User: What is the target, and where is the site on it?

Reply: It is a RelE/ParE family toxin from a type II toxin-antitoxin system of an unclassified Rhizobium. The site comprises helical residues Lys39, Arg42 and Ala43, a loop from Tyr46 to Ala52, and strand residues Arg61 and Ile63.

User: Here is the target sequence: MAELVFTNRAKRDLRRMWQTIARHNNTAADGLYQRMMAKLQRASAYPFIGPARPEIAERARVIVEGNYIAIYEPTNTGILVVGIVDGRRDPETW

The starting binder is this nanobody: QVQLQESGGGLVQAGGSLRLSCAASGSDFSDAQMGWYRQAPGKQREFVAISAPDTIQYAGSVKGRFTISRDNAKNTVYLQMNSLEPEDTAVYYCNVATIDGEYWGQGTQVTVSA

Predicted structure:
């Protein structure tokens, strides 16, 4: 039993990630999106595969794909993705 | 190629103990979620215990009786099973998951007689 849920912020972040790359390369944008989603789906089944990042939030864990970092929390039924950020940017802006 | 080798199953009387082992090879699994699941005849596979670098969790039915541990130098996860009950009878499966893949052992039979 595995659920992958996104907050409203995470949905906006995911769209922004795709749009930023798609301006220059639609195929690269689609590829990044698909690889990120595959990793998040696996985390929904195995919520502790992403390293803990308590400095972001008490229950925060991360998954990296390319330059982007998905921030998620384990839930009773899977994971909740709370944000997706450009890892090249200052961690304080996350 | 990733391989998982389970051992330690067998027949034991109620109240007894067993220690299961699962040795992983083919990659470094220090950061993996490693765990144990079990399946009794005619039932769905169910969660027993997991260990990740910063987390250990147990199914409610085994808390206080079972202990999961791991030895990263040997790429091995263990399940110490104490105070065994007939309801613990099942095939026990080792599971290893990372961001890049998931792997299952072939299972080891644990039978607890009254």
């Amino acid at each position: 039993m595995a659920e992958l849920v996104f907050t409203n912020r995470a949905k906006r972040d995911l769209r922004r990630m795709w749009q930023t790359i798609a301006r220059h390369n639609n195929t690269a944008a689609d590829g990044l999106y698909q690889r990120m989603m595959a990793k998040l789906q696996r985390a929904s089944a195995y919520p502790f595969i992403g390293p803990a990042r308590p400095e972001i939030a008490e229950r925060a864990r991360v998954i990296v794909e390319g330059n982007y970092i998905a921030i998620y929390e384990p839930t009773n039924t899977g994971i909740l993705v709370v944000g997706i950020v450009d890892g090249r940017r200052d961690p304080e802006t996350w | 190629q990733v391989q998982l080798q389970e051992s330690g199953g067998g027949l034991v009387q109620a109240g007894g103990s067993l220690r299961l082992s699962c040795a992983a090879s083919g990659s470094d699994f220090s950061d993996a979620q490693m765990g144990w699941y079990r399946q009794a005849p005619g039932k769905q596979r169910e969660f027993v215990a997991i260990s990740a670098p910063d987390t250990i969790q147990y199914a409610g039915s085994v808390k206080g009786r079972f202990t999961i541990s791991r030895d990263n130098a040997k790429n091995t996860v263990y399940l110490q099973m104490n105070s065994l009950e007939p309801e613990d009878t099942a095939v026990y499966y080792c599971n290893v998951a990372t961001i890049d893949g998931e792997y299952w052992g072939q299972g080891t039979q644990v039978t607890v007689s009254a």

How are edits to it judged?

Reply: Each mutant is compared with the best design so far. All structures and outcomes are computed, from predictions of the interface, rather than measured. Numbering runs sequentially along each chain, without an antibody scheme.

User: What does changing the binder's alanine 97 to valine do?

Reply: The modelled interface deteriorates sharply. In CDR3, Ala97 rests against the target's Tyr46. Valine also reaches Arg42, but the binder's Gln33 loses its contacts with the target's Tyr46 and Phe48, suggesting that the added bulk displaces neighbours.

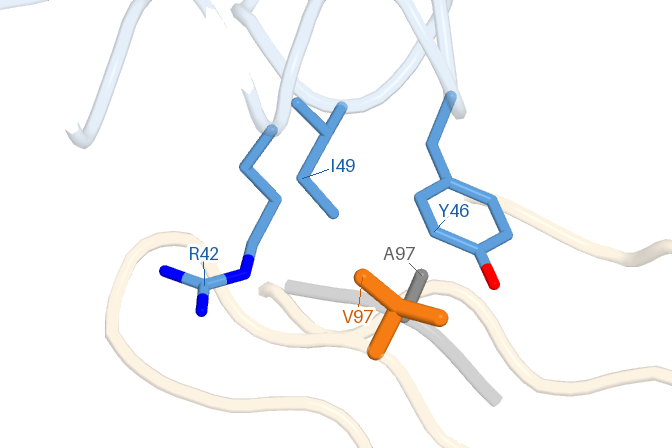
Alanine 97 to valine beside Arg42, Tyr46 and Ile49, with the old side chain gray, the new one orange and target residues blue. Here and below, any dashes link polar atoms that lie close in one sampled model; the text counts only contacts that most of the models share.

User: And threonine 98 to tyrosine, next along CDR3?

Reply: Predicted binding is greatly reduced. Thr98 only grazes the target's Arg42 and Ile49. The tyrosine's backbone hydrogen-bonds to Arg42, and the binder's Asn95 engages Tyr46, but its Gln33 loses packing on Phe48 and its Thr55 loses a bond to Arg61. The ring may shift the fit.

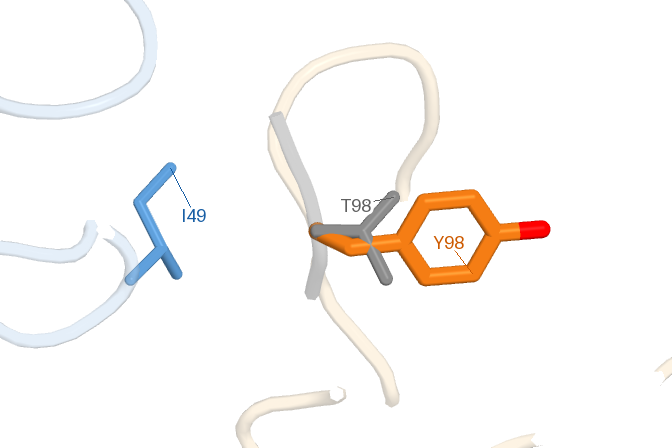
Threonine 98 to tyrosine near the target's Ile49.

User: What about glutamine 33 to alanine, threonine 55 to alanine and glycine 101 to aspartate together?

Reply: This mutant is predicted to bind more tightly and becomes the best design so far. In CDR1, Ala33 gives up glutamine's close contacts with the target's Tyr46 and Phe48. In CDR2, Ala55 stays against Phe48 without the bond to Arg61. In CDR3, Asp101 makes a backbone hydrogen bond to Arg42, which glycine only brushed.

Elsewhere on the binder, Ile50 moves from Phe48 to Tyr46, Ala52 meets Phe48, Asn95 bonds to Tyr46, and Ile99 leaves Ile49. No single edit can be credited.

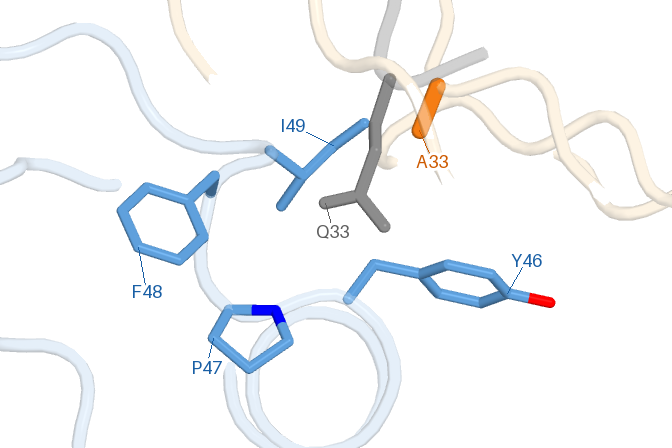
Glutamine 33 to alanine beside the target's Tyr46, Pro47, Phe48 and Ile49.

User: How does isoleucine 99 to tryptophan fare?

Reply: The modelled interface improves, and the edit is carried forward. Ile99 in CDR3 lies against the target's Lys39, Arg42 and Ile63. Tryptophan covers these plus Ile49 and Gly50, its broad ring probably suiting both the nonpolar residues and the carbon stems of lysine and arginine. The binder's Asp54 also gains a hydrogen bond to the backbone of the target's Ala52.

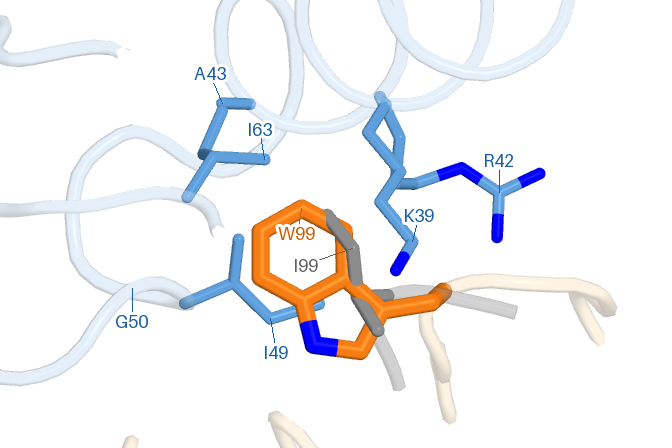
Isoleucine 99 to tryptophan among the target's Lys39, Arg42, Ala43, Ile49, Gly50 and Ile63.

User: What happens with asparagine 95 to tryptophan?

Reply: It is predicted to impair binding severely. Asn95, at the base of CDR3, touches and hydrogen-bonds to the target's Tyr46. The mutant cannot be placed reliably on the target, perhaps because the ring lacks room.

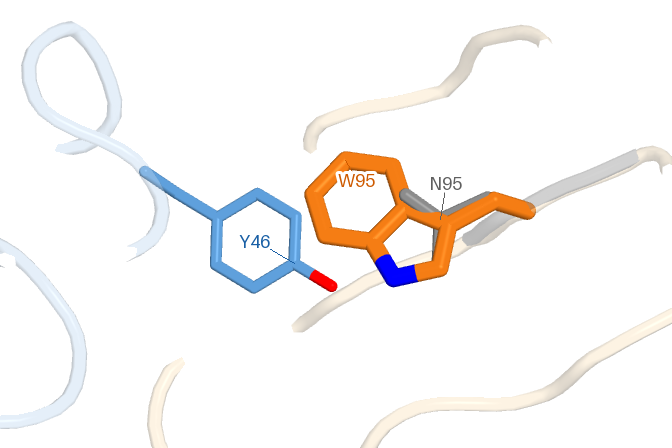
Asparagine 95 to tryptophan, overlaid on the earlier design's pose, beside the target's Tyr46.

User: And asparagine 95 to tyrosine, alanine 97 to serine and aspartate 101 to alanine?

Reply: Predicted binding falls steeply. The first two edits alter residues touching the target's Tyr46, and the third replaces one whose backbone bonds to Arg42. No dependable arrangement emerges, and the cause cannot be assigned to one edit.

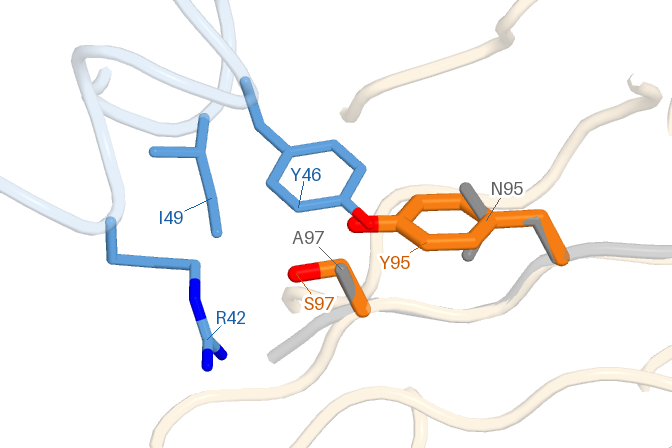
Asparagine 95 to tyrosine and alanine 97 to serine, overlaid on the earlier design's pose, near the target's Arg42, Tyr46 and Ile49.

User: What about aspartate 54 to serine, in CDR2?

Reply: The mutant is predicted to bind much more weakly. Asp54 forms a salt bridge with the target's Arg61 and bonds to the backbone of its Ala52. Serine retains only a hydrogen bond to Arg61, so the negative charge and second attachment probably matter.

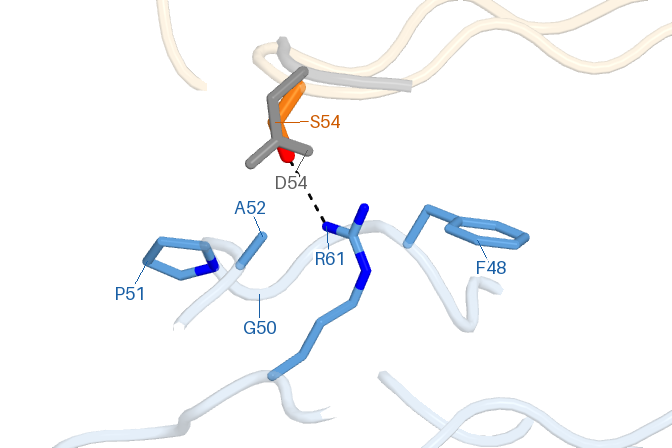
Aspartate 54 to serine near the target's Phe48, Gly50, Pro51, Ala52 and Arg61.

User: What does aspartate 100 to glutamate do?

Reply: Predicted binding is essentially unchanged, so Asp100 stays. Either acid at this CDR3 position only skims the target's Arg42. The binder's Trp99 picks up contact with Ala43, without evident benefit.

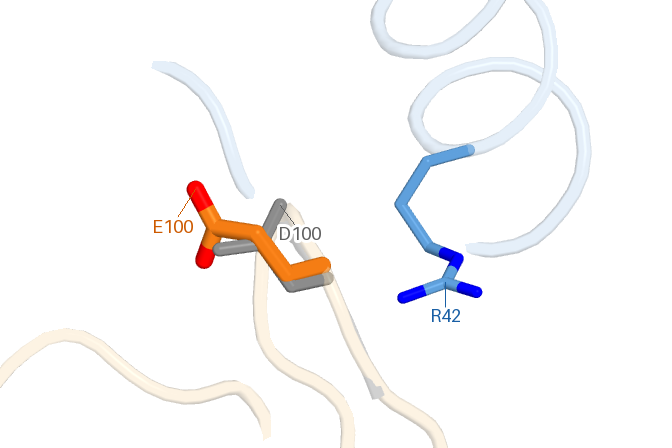
Aspartate 100 to glutamate near the target's Arg42.

User: And alanine 97 to leucine?

Reply: The modelled interface deteriorates badly. Alanine fits against the target's Tyr46, whereas the leucine mutant finds no convincing placement. Together with valine, this suggests little spare room here.

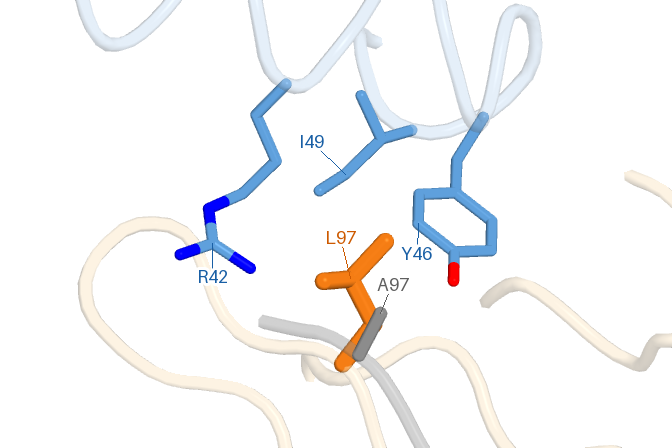
Alanine 97 to leucine beside the target's Arg42, Tyr46 and Ile49.

User: How about tryptophan 99 to aspartate?

Reply: That is predicted to diminish binding drastically. The ring spanning the target's Lys39, Arg42, Ile49, Gly50 and Ile63 is gone, and the docking becomes uncertain. Despite the nearby positive charges, a small acid apparently cannot replace that packing.

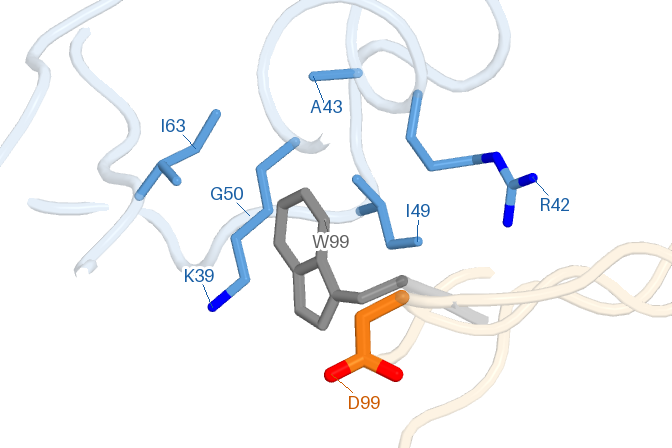
Tryptophan 99 to aspartate, overlaid on the earlier design's pose, among the target's Lys39, Arg42, Ala43, Ile49, Gly50 and Ile63.

User: What comes of changing the binder's alanine 52 to tyrosine?

Reply: It is predicted to boost binding, and joins the best design so far. Alanine at this CDR2 position reaches only the target's Phe48. Tyrosine lies against Tyr46, Phe48 and Ile49, plausibly giving this aromatic, hydrophobic loop a matching surface.

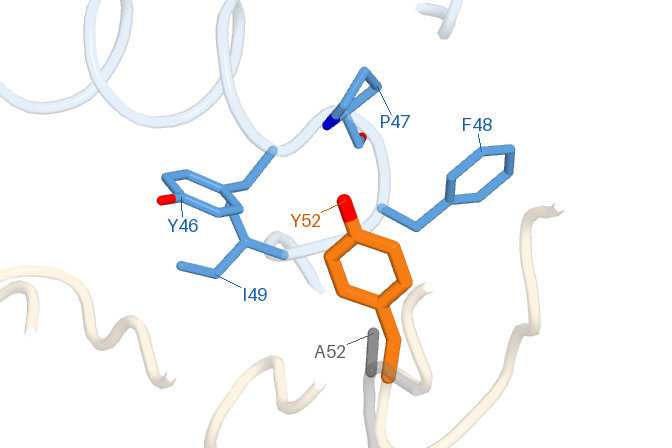
Alanine 52 to tyrosine beside the target's Tyr46, Pro47, Phe48 and Ile49.

User: What about isoleucine 50 to arginine, tyrosine 52 to serine and alanine 97 to leucine?

Reply: Predicted binding is far weaker. All three original residues touch the target's Tyr46, and the mutant has no trustworthy docked position. Leucine 97 is already damaging alone, so this says little about the other edits.

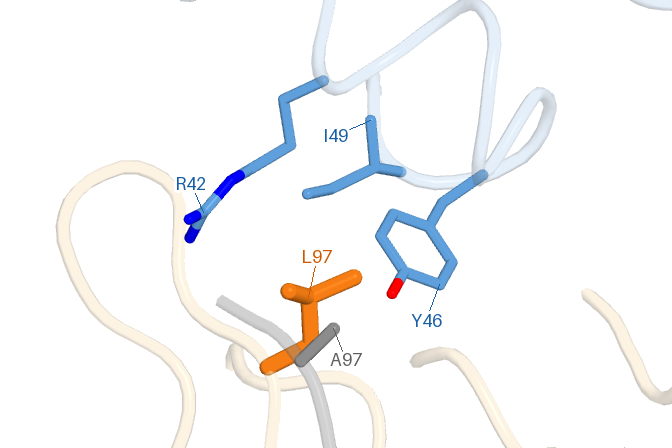
Alanine 97 to leucine near the target's Arg42, Tyr46 and Ile49.

User: And tyrosine 52 to isoleucine alone?

Reply: The modelled interface deteriorates markedly. Isoleucine keeps the target's Phe48 but misses Tyr46 and Ile49, and a new contact between the binder's Trp99 and Ala43 does not compensate. Hydrophobicity without the ring's reach seems insufficient.

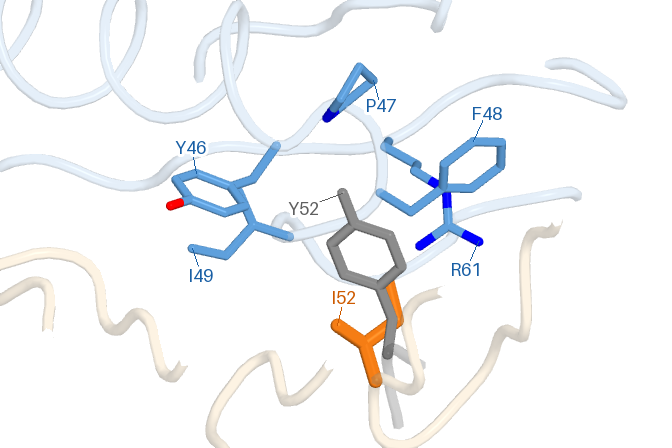
Tyrosine 52 to isoleucine near the target's Tyr46, Pro47, Phe48, Ile49 and Arg61.

User: What about tyrosine 52 to glutamine?

Reply: This is predicted to impair binding heavily. Glutamine touches the target's Phe48 and hydrogen-bonds to the backbone of Phe48 and Ile49, while the binder's Ala33 meets Tyr46. But the ring's wider packing disappears, as does the bond from the binder's Asp54 to the target's Ala52. The new bonds appear a poor exchange.

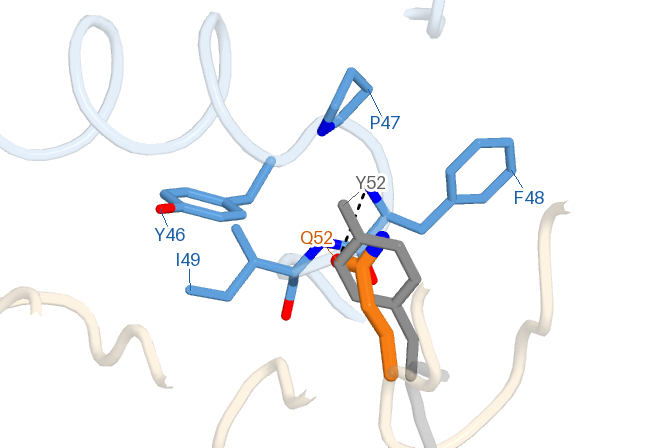
Tyrosine 52 to glutamine beside the target's Tyr46, Pro47, Phe48 and Ile49.

User: How do tyrosine 52 to histidine, aspartate 54 to threonine and asparagine 95 to glycine fare together?

Reply: Predicted binding is strongly reduced, and the model cannot settle on a complex. The edits shrink the ring against the target's loop, remove the charge paired with Arg61 and delete a side chain bonded to Tyr46. Their separate effects are unresolved.

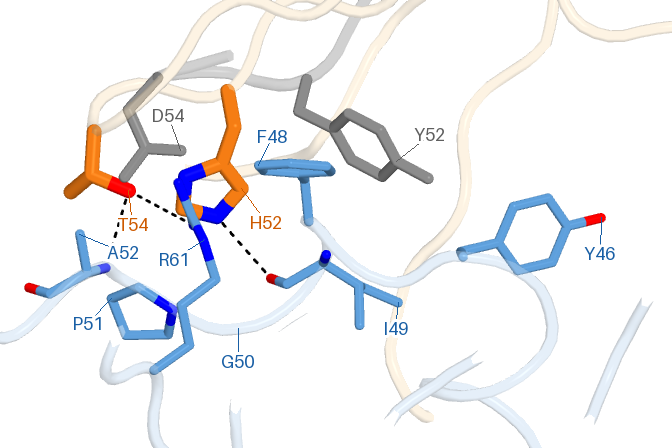
Tyrosine 52 to histidine and aspartate 54 to threonine near the target's Tyr46, Phe48, Ile49, Gly50, Pro51, Ala52 and Arg61.

User: And asparagine 95 to isoleucine?

Reply: The modelled interface holds about level, and Asn95 is retained. Isoleucine trades the hydrogen bond to the target's Tyr46 for packing against it. Given the tryptophan result, size may matter more here than polarity.

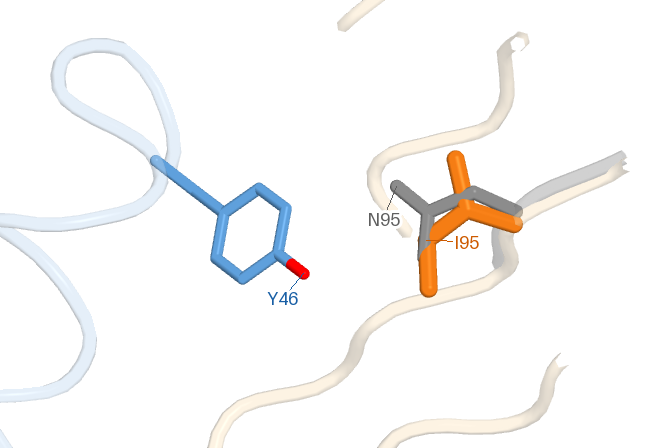
Asparagine 95 to isoleucine beside the target's Tyr46.

User: What does aspartate 100 to asparagine do?

Reply: Predicted binding hardly changes, and the edit is not kept. Both residues sit at the fringe of the target's Arg42, so this charge seems to contribute little.

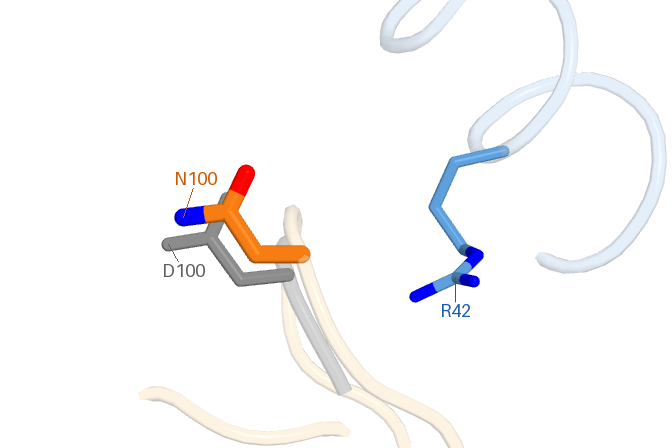
Aspartate 100 to asparagine near the target's Arg42.

User: What about alanine 97 to tyrosine, threonine 98 to glutamate and tryptophan 99 to asparagine?

Reply: The mutant is predicted to bind far more weakly. Tyr97 extends from the target's Tyr46 to Arg42 and Ile49, and the binder's Glu102 gains a salt bridge with Arg42. However, positions 98 and 99 lose lasting contact with the target, and the binder's Asp54 and Asp101 each lose a hydrogen bond. Losing tryptophan probably contributes, though the edits are not separated here.

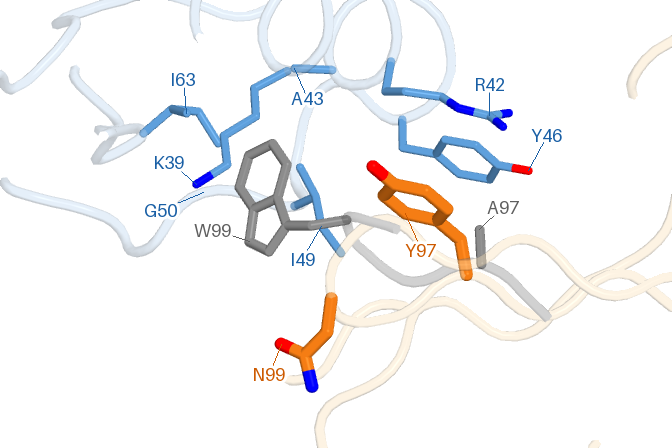
Tryptophan 99 to asparagine and alanine 97 to tyrosine among the target's Lys39, Arg42, Ala43, Tyr46, Ile49, Gly50 and Ile63.

User: Which design is best overall?

Reply: It carries glutamine 33 to alanine, alanine 52 to tyrosine, threonine 55 to alanine, isoleucine 99 to tryptophan and glycine 101 to aspartate. Its interface is confidently modelled, and its predicted binding is much better than the start's.

Its sequence is: QVQLQESGGGLVQAGGSLRLSCAASGSDFSDAAMGWYRQAPGKQREFVAISYPDAIQYAGSVKGRFTISRDNAKNTVYLQMNSLEPEDTAVYYCNVATWDDEYWGQGTQVTVSA

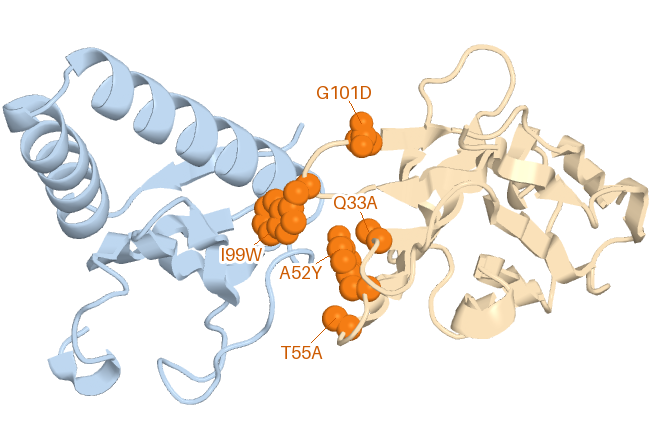
The final complex, with the target pale blue, the binder pale orange and side chains that differ from the start as orange spheres.

User: What does this target want from a binder?

Reply: The predictions favor two large aromatics and an acid on the binder: Trp99 across the target's Lys39, Arg42, Ile49, Gly50 and Ile63; Tyr52 against Tyr46, Phe48 and Ile49; and Asp54 paired with Arg61.

Around them, the binder's Ile50, Asn95, Ala97 and Glu102 meet Tyr46, its Ala55 and Gln57 meet Phe48, and the backbone at positions 98, 99 and 101 bonds to Arg42. Position 97 does best with small alanine, position 95 accepts a mid-sized polar or nonpolar side chain, and position 100 tolerates conservative swaps.

The predictions argue against added bulk at 97, large rings at 95 or 98, removing the charge at 54, and exchanging the aromatics at 52 and 99 for smaller or more polar side chains.